# Designing a helical minibinder against ribosome-binding factor A

A methionine at the end of a strand marked this site on ribosome-binding factor A from Clostridia, offering a flexible, nonpolar side chain to both helices of a 74-residue minibinder.

Target sequence: MASHRESRIDEEVKRELGALLRELKDPRISGLTSVVAVNVTKDLRFAKAYISVMGSDEQKAATIEGIRSAAGFIRKEIGHRLNLRHTPEFSFVLDSSIEHGAHISEIIDSITKPKAD

Starting binder: HEEEEEEAERKAKARRYIKKAKKYLKTAREKYRKHARKAEEHGDEEARHQAEQLEKLINYLENKLEFYQRVLAQ

Modelled complex:
Amino acid sequence: MASHRESRIDEEVKRELGALLRELKDPRISGLTSVVAVNVTKDLRFAKAYISVMGSDEQKAATIEGIRSAAGFIRKEIGHRLNLRHTPEFSFVLDSSIEHGAHISEIIDSITKPKAD
Amino acid sequence: HEEEEEEAERKAKARRYIKKAKKYLKTAREKYRKHARKAEEHGDEEARHQAEQLEKLINYLENKLEFYQRVLAQ
């Protein structure tokens, strides 16, 4: 029950952030960009957004820099669109887990292996 | 023509990543069903936690798959 509420805010922010990023006109931001996950802290103070970019390493870096430079505008717009009393502070990171080979397999194994403790 | 070569390379990479994402989804979904069944049948708290983590991973993989599919559609 509690995790469903947390999932709901993550998904709502992800959706609105995706729409907002497509509206930005910063030339550094690649048109082949997507928000693939958002994790909002339980106290709603911070949100981490995972960004996928299809392109060169230079295009990926430029896209992240463009998004980060708009972080204040993004925070304001997300708070307005979702009617949030307090809007989380966003951090933006590139997601390349699929592109980096076996990382996802290691995550699955880590989740499903018995823990020592 | 440089744009056409870049587009073809992007789409080729997207196809490879789609294949990887589908493979990981198949594995994650199989393991999710196993742990969710254990949690339901035996009240296994650890299995429930593992299923919740797998559900988040499945959602991530589904979003990545959709992203790469959109790259192909352009």
């Amino acid at each position: 029950m509690a995790s469903h509420r947390e999932s709901r805010i993550d998904e709502e922010v992800k959706r609105e952030l995706g729409a907002l990023l497509r509206e930005l006109k910063d030339p550094r931001i690649s048109g082949l960009t997507s928000v693939v996950a958002v994790n909002v802290t339980k106290d709603l103070r911070f949100a981490k957004a995972y960004i996928s970019v299809m392109g060169s390493d230079e295009q990926k870096a430029a896209t992240i820099e463009g998004i980060r430079s708009a972080a204040g505008f993004i925070r304001k717009e997300i708070g307005h669109r979702l009617n949030l009393r307090h809007t989380p502070e966003f951090s933006f990171v590139l997601d390349s887990s699929i592109e980096h080979g076996a990382h996802i397999s290691e995550i699955i194994d880590s989740i499903t292996k018995p823990k020592a403790d | 023509h440089e744009e056409e070569e870049e587009e073809a390379e992007r789409k080729a990479k997207a196809r490879r990543y789609i294949k990887k994402a589908k493979k990981y989804l198949k594995t994650a979904r199989e393991k999710y069903r196993k742990h969710a069944r254990k949690a339901e049948e035996h009240g296994d708290e650890e299995a429930r936690h593992q299923a919740e983590q797998l559900e988040k991973l499945i959602n991530y993989l589904e979003n990545k798959l959709e992203f790469y599919q959109r790259v192909l559609a352009q």

That residue, target Met54, belonged to a sheet surface that included Ser34, Val36 and Ser52. The site continued past target Asp95 and along a helix bearing Ile98, Ile104, Ile107, Ile108 and Ile111. All structures and binding outcomes here were computed, and none was measured.

Each round mutated the baseline, the best binder so far. Residues belong to the binder unless marked as the target's.

## The sheet surface and its neighbours

Round 1 changed phenylalanine 67 to isoleucine, which was expected to reduce affinity. Phe67 had lain across target Leu32 to Ser34 and Ser52 to Met54, and the variant could not be placed reliably. A branched side chain probably covered this broad patch less well than a flat ring.

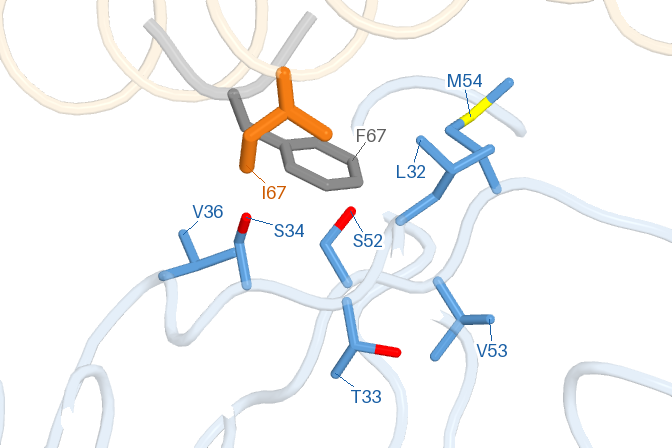
Phenylalanine 67 (old, gray) to isoleucine (new, orange), with target residues including Ser34, Ser52 and Met54 in blue. These views use one predicted model apiece and draw its polar contacts as dashes; a bond that most other predictions lack is treated as absent in the text.

Round 2 combined leucine 57 to tyrosine, leucine 61 to isoleucine, phenylalanine 67 to leucine and valine 71 to glutamate. Expected affinity fell sharply, and the binding geometry was uncertain. Placing a charge where Val71 had touched target Met54 may have hurt, though no single mutation could be blamed.

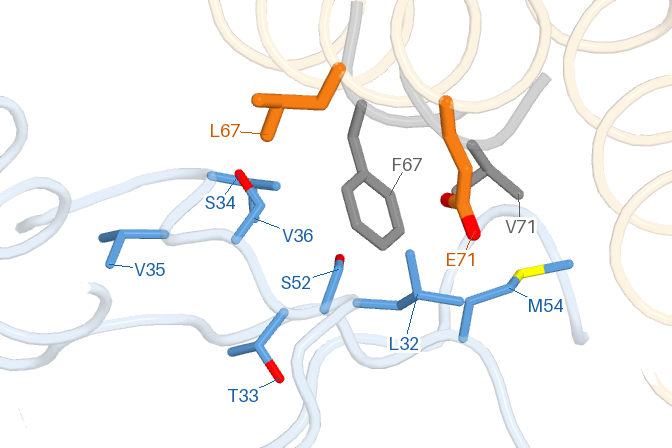
Phenylalanine 67 to leucine and valine 71 to glutamate, overlaid on the baseline pose near target Leu32 and Met54.

In round 3, tyrosine 60 to tryptophan was predicted to reduce affinity. Tyr60 had rested against target Val36 and Ser97 and hydrogen-bonded to target Asp95. No dependable complex emerged, but the larger ring, lacking a hydroxyl, plausibly fitted this partly polar spot poorly.

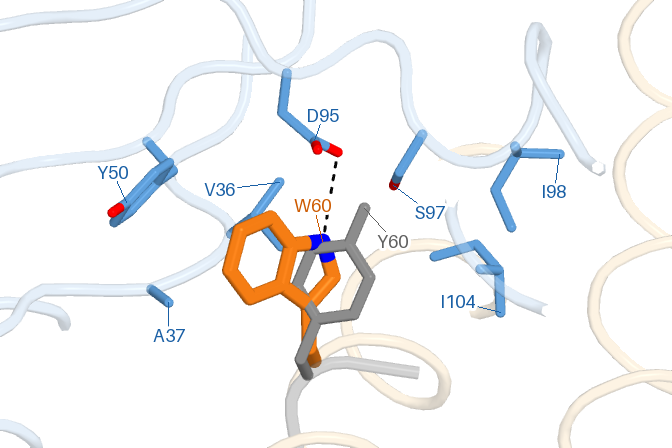
Tyrosine 60 to tryptophan, beside target Val36, Asp95 and Ser97.

## Around target Met54 and Leu32

Round 4 paired arginine 10 to tyrosine with arginine 70 to methionine. The pair was expected to enhance affinity and entered the baseline. Tyr10 kept the contacts with target Leu32 and Met54, while Met70 settled against target Leu32 where Arg70 had only grazed target Ser34. Uncharged side chains probably suited this greasy patch, although their separate contributions were unknown.

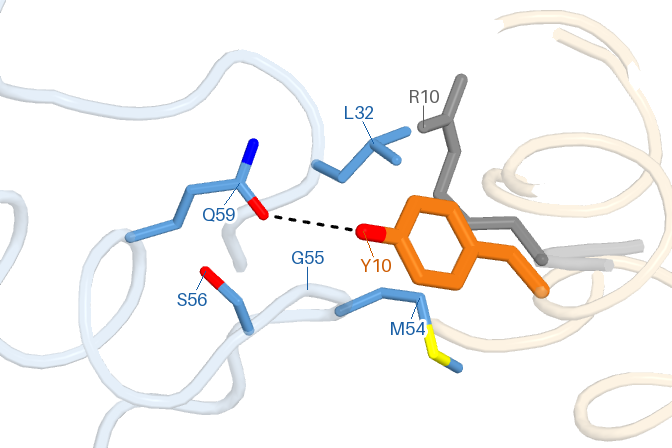
Arginine 10 to tyrosine, near target Leu32 and Met54.

Round 5 tried tyrosine 10 to threonine and valine 71 to phenylalanine, greatly reducing predicted affinity. Thr10 still touched target Met54 but no longer Leu32, whereas position 71 moved from target Met54 to Leu32. Redistributing bulk may have loosened the fit around the methionine.

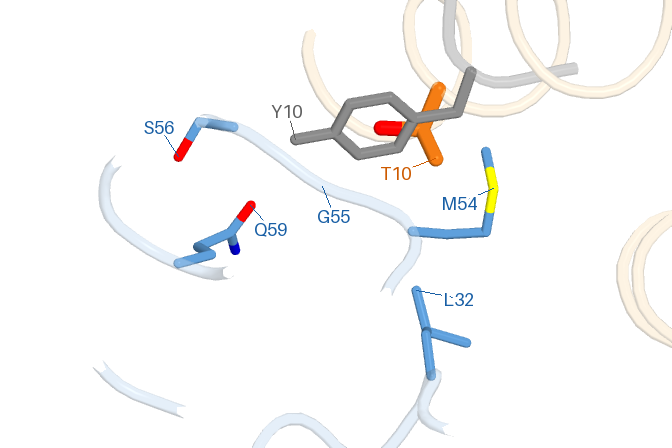
Tyrosine 10 to threonine, near target Leu32, Met54 and Gly55.

## Along the binder's second helix

Round 6 changed glutamine 50 to tyrosine, asparagine 63 to aspartate, lysine 64 to valine and valine 71 to tryptophan. A large reduction in affinity was expected, with no trustworthy arrangement of the chains. Among several possible causes, valine could not replace the hydrogen bond from Lys64 to target Ser52 or its salt bridges with target Asp95 and Glu99.

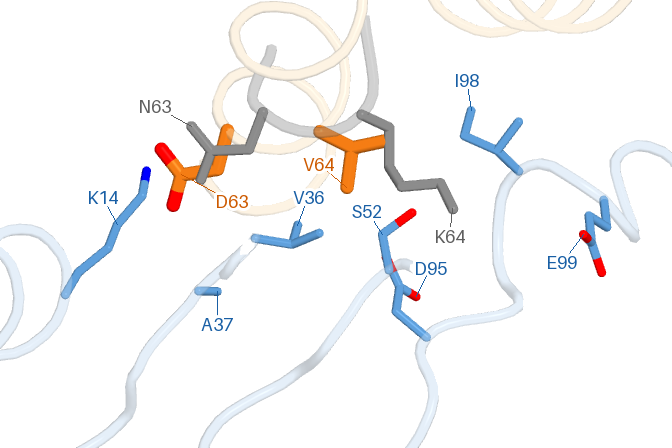
Lysine 64 to valine and asparagine 63 to aspartate, with target Lys14, Val36, Asp95 and Glu99.

Leucine 57 to methionine, in round 7, was expected to enhance affinity and was kept. Both side chains lay against target Ile107 and Ile108, so these contacts alone did not explain the gain. Flexible methionine may have allowed a small adjustment, since Lys31 gained a salt bridge to target Asp109 and a hydrogen bond to target Thr112.

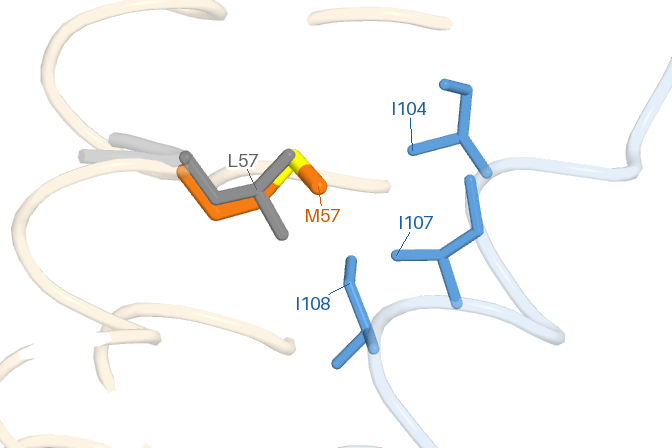
Leucine 57 to methionine, among target Ile104, Ile107 and Ile108.

Round 8 brought together glutamine 53 to phenylalanine, leucine 54 to tyrosine, tyrosine 60 to tryptophan and asparagine 63 to aspartate. These were expected to reduce affinity greatly, and the binder's position was unresolved. Rings at 53 and 54 might have crowded target Ile111, and Trp60 had already fared poorly alone.

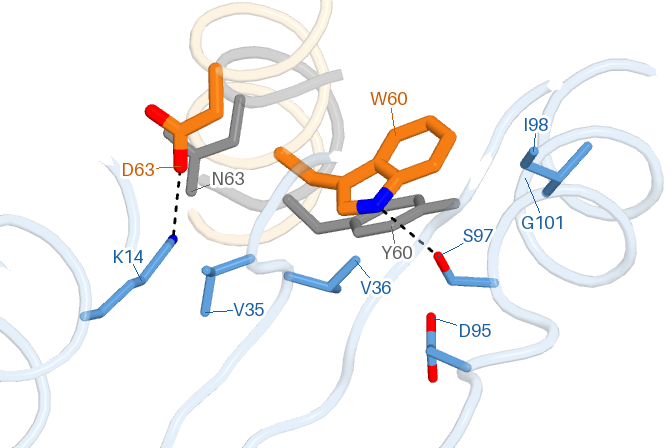
Tyrosine 60 to tryptophan and asparagine 63 to aspartate, near target Lys14, Val36 and Asp95.

With glutamine 50 to arginine and asparagine 63 to aspartate, round 9 lowered predicted affinity substantially. Arg50 added a hydrogen bond to the backbone of target Lys113, and Asp63 formed a salt bridge with target Lys14. However, aspartate lacks asparagine's amide donor, and the bond to the backbone of target Val36 disappeared, as did salt bridges to target Asp109 and Glu99. The losses apparently outweighed the gains.

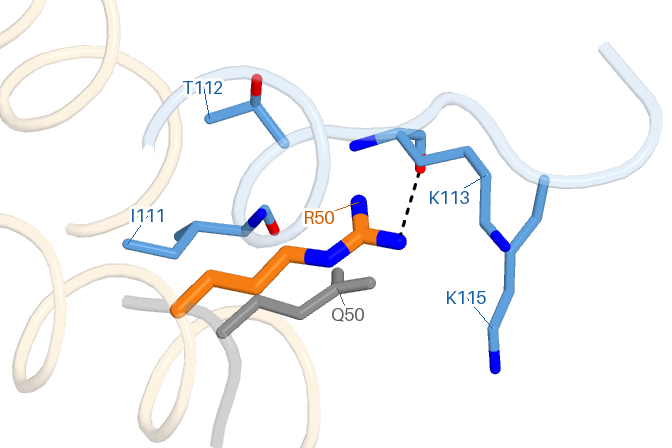
Glutamine 50 to arginine, beside target Ile111 and Lys113.

Round 10 changed only tyrosine 68 to alanine and was expected to reduce affinity severely. Tyr68 had contacted target Met54, Ile98 and Glu99, hydrogen-bonding to the glutamate. Without it no reliable complex was found, suggesting that this ring was an important link between the target's sheet and helix.

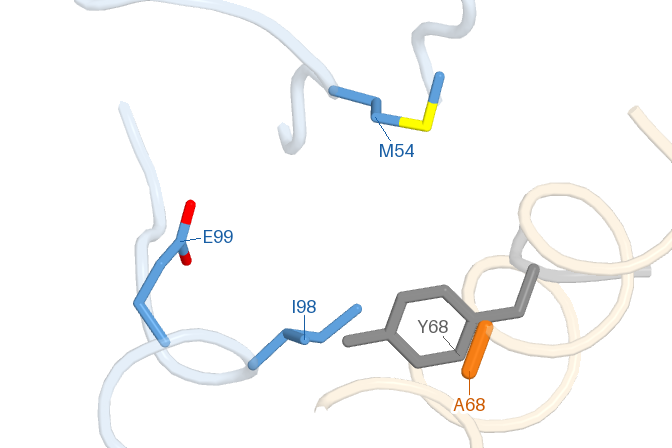
Tyrosine 68 to alanine, with target Met54, Ile98 and Glu99.

In round 11, leucine 54 to glutamate and phenylalanine 67 to leucine gave a steep drop in expected affinity. Leu67 retained the ring's neighbours, but Glu54 lost contact with target Ile111 and the binder shifted. A carboxylate was probably a poor partner for that isoleucine, though either mutation could have contributed.

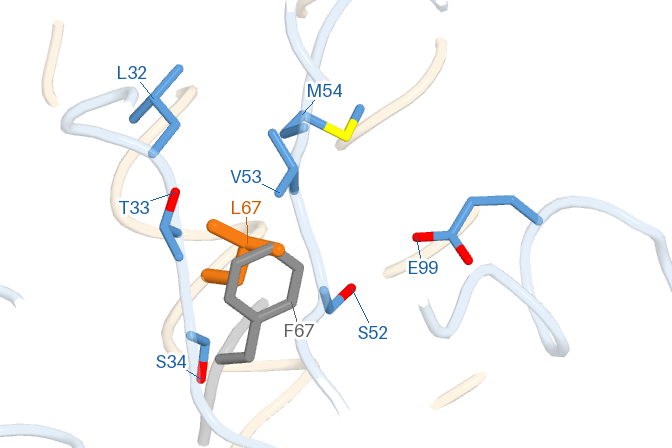
Phenylalanine 67 to leucine, near target Ser34, Ser52 and Met54.

## The target's helix and tail

Round 12 changed glutamate 2 to serine, alanine 21 to valine, glutamate 46 to arginine and methionine 57 back to leucine. The set was expected to enhance affinity and was carried forward. Glu46 had only brushed target Lys115, whereas Arg46 lay along target Pro114 and Lys115 and hydrogen-bonded to the backbone of target Lys113. Ser2 made no lasting contact, Val21 skimmed target Ile98, and Leu57 touched target Ile108. The hold on the tail was a plausible but unisolated cause.

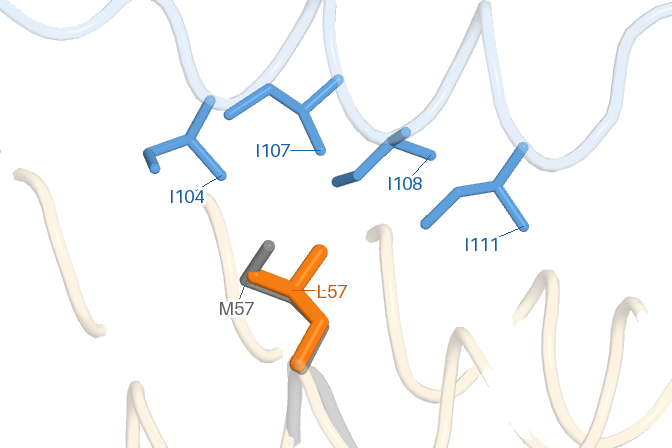
Methionine 57 to leucine, among target Ile104, Ile107, Ile108 and Ile111.

Round 13, lysine 13 to isoleucine with tyrosine 17 to glycine, enhanced predicted affinity and became the baseline. Ile13 reached target Met54, which Lys13 had no longer held. Gly17 gave up most of the tyrosine's contact with target Ile98 and Glu99, but Lys20 and Val21 now met that isoleucine. Removing the ring may have let them approach.

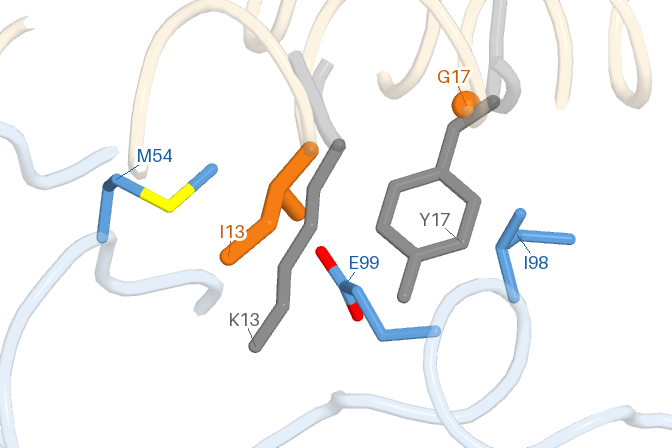
Tyrosine 17 to glycine and lysine 13 to isoleucine, near target Met54, Ile98 and Glu99.

Round 14 combined isoleucine 13 to valine, lysine 20 to histidine, leucine 57 to lysine and tyrosine 68 to leucine. Affinity was expected to fall markedly. Val13 still touched target Met54, but His20 drew back from target Ile98, Lys57 lost target Ile104, and Leu68 met only target Glu99, without a hydrogen bond. Thinner packing and a charge among isoleucines were likely liabilities.

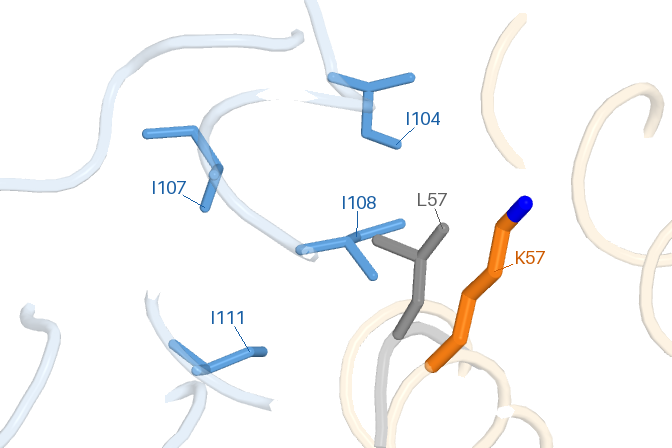
Leucine 57 to lysine, beside target Ile104, Ile107 and Ile108.

## Where sheet and helix meet

Glutamine 53 to asparagine and tyrosine 68 to arginine, in round 15, were expected to reduce affinity strongly. The variant's contacts could not be established. Arginine could in principle pair with target Glu99, but probably replaced the ring poorly against target Met54 and Ile98, while the shorter Asn53 may have missed target Ile111.

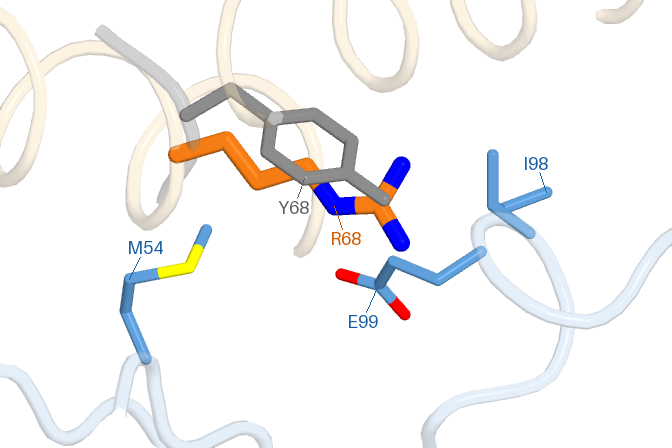
Tyrosine 68 to arginine, overlaid on the baseline pose with target Met54, Ile98 and Glu99.

Round 16 changed tyrosine 10 to histidine, glutamine 53 to isoleucine, tyrosine 60 to valine and tyrosine 68 to arginine. Predicted affinity was far lower, with no credible placement. The tyrosines had supplied ring surface and hydrogen bonds to target Ser56, Asp95 and Glu99, so removing them together was presumably costly.

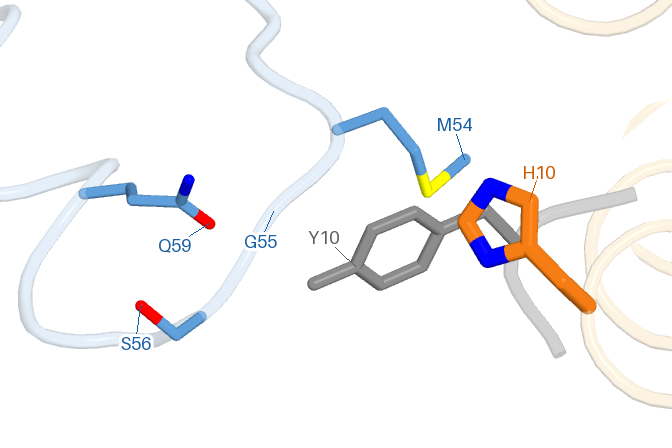
Tyrosine 10 to histidine, overlaid on the baseline pose near target Met54, Gly55 and Ser56.

Round 17 tested tyrosine 10 to phenylalanine and arginine 46 to isoleucine. Expected affinity was essentially unchanged, and the baseline stayed. Phe10 still covered target Met54 and Gly55 without the backbone bond to target Ser56, and Ile46 let go of the tail. Neither the hydroxyl nor the arginine therefore seemed essential, which weakened the explanation offered for round 12.

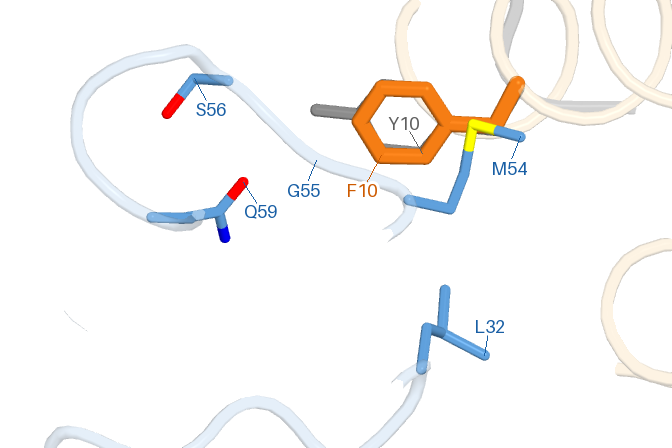
Tyrosine 10 to phenylalanine, beside target Met54, Gly55 and Ser56.

In round 18, asparagine 63 to arginine and phenylalanine 67 to histidine were expected to reduce affinity. Arg63 lost the backbone bond to target Val36 and brought positive charge close to target Lys14. His67 gained a hydrogen bond to target Ser34 but left target Met54. Repulsion and lost packing could both have mattered.

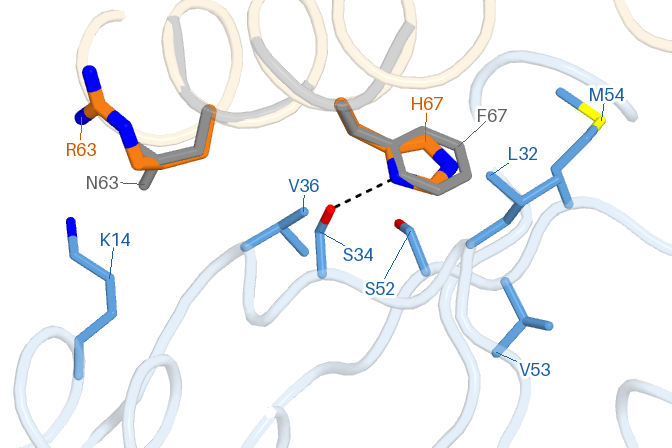
Phenylalanine 67 to histidine and asparagine 63 to arginine, with target Lys14, Ser34, Val36 and Met54.

Round 19 changed lysine 64 to arginine, phenylalanine 67 to histidine, methionine 70 to isoleucine and valine 71 to isoleucine. A large loss of affinity was predicted, and the complex was too uncertain to show why. Reshaping the charge beside target Asp95 and Glu99 while altering the packing on target Leu32 and Met54 may have spoiled the fit.

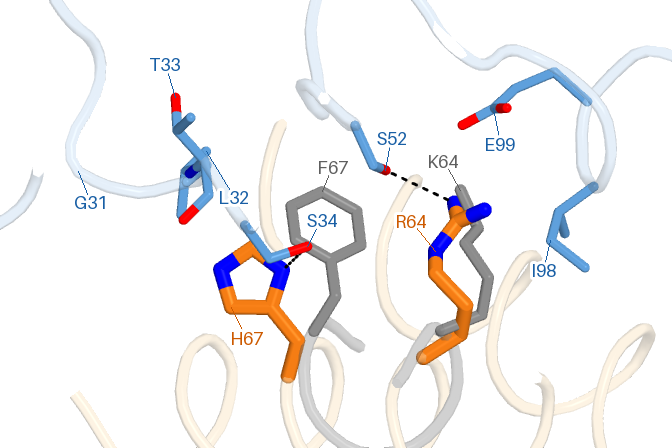
Lysine 64 to arginine and phenylalanine 67 to histidine, near target Ser34, Ser52 and Glu99.

## The whole interface

The best design came from round 13. Its interface was confidently modelled, and its expected affinity was far above that of the starting binder. It carried Ser2, Tyr10, Ile13, Gly17, Val21, Arg46 and Met70.

Final binder: HSEEEEEAEYKAIARRGIKKVKKYLKTAREKYRKHARKAEEHGDERARHQAEQLEKLINYLENKLEFYQMVLAQ

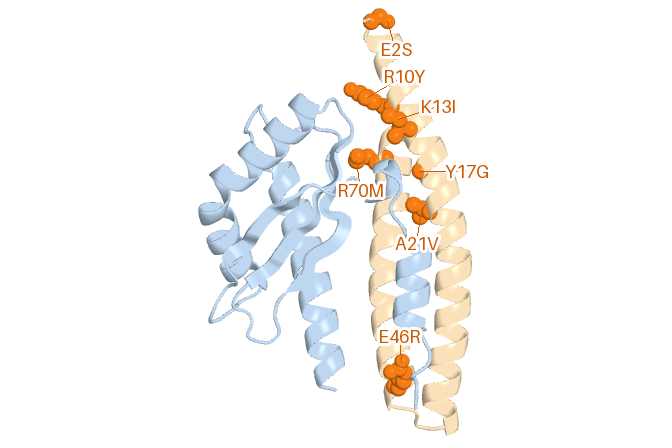
The final complex, with the target pale blue, the binder pale orange and side chains differing from the start as orange spheres.

The predictions favored an aromatic core, with Phe67 across the target's sheet, Tyr68 between target Met54 and Ile98, and Tyr60 bonded to target Asp95. Single mutations supported each of these. Evidence from combined mutations also favored a neutral donor, Asn63, at the backbone of target Val36, and a positive Lys64 between target Asp95 and Glu99.

Around that core, the predictions preferred nonpolar cover for target Met54 and Leu32, from a ring at position 10 together with Ile13, Met70 and Val71. Leu54 and either leucine or methionine at 57 suited the target's row of isoleucines, while position 46 appeared tolerant. Designs fared worse in the predictions when they replaced the core rings, put charges against nonpolar patches, or gave position 63 a charge of either sign.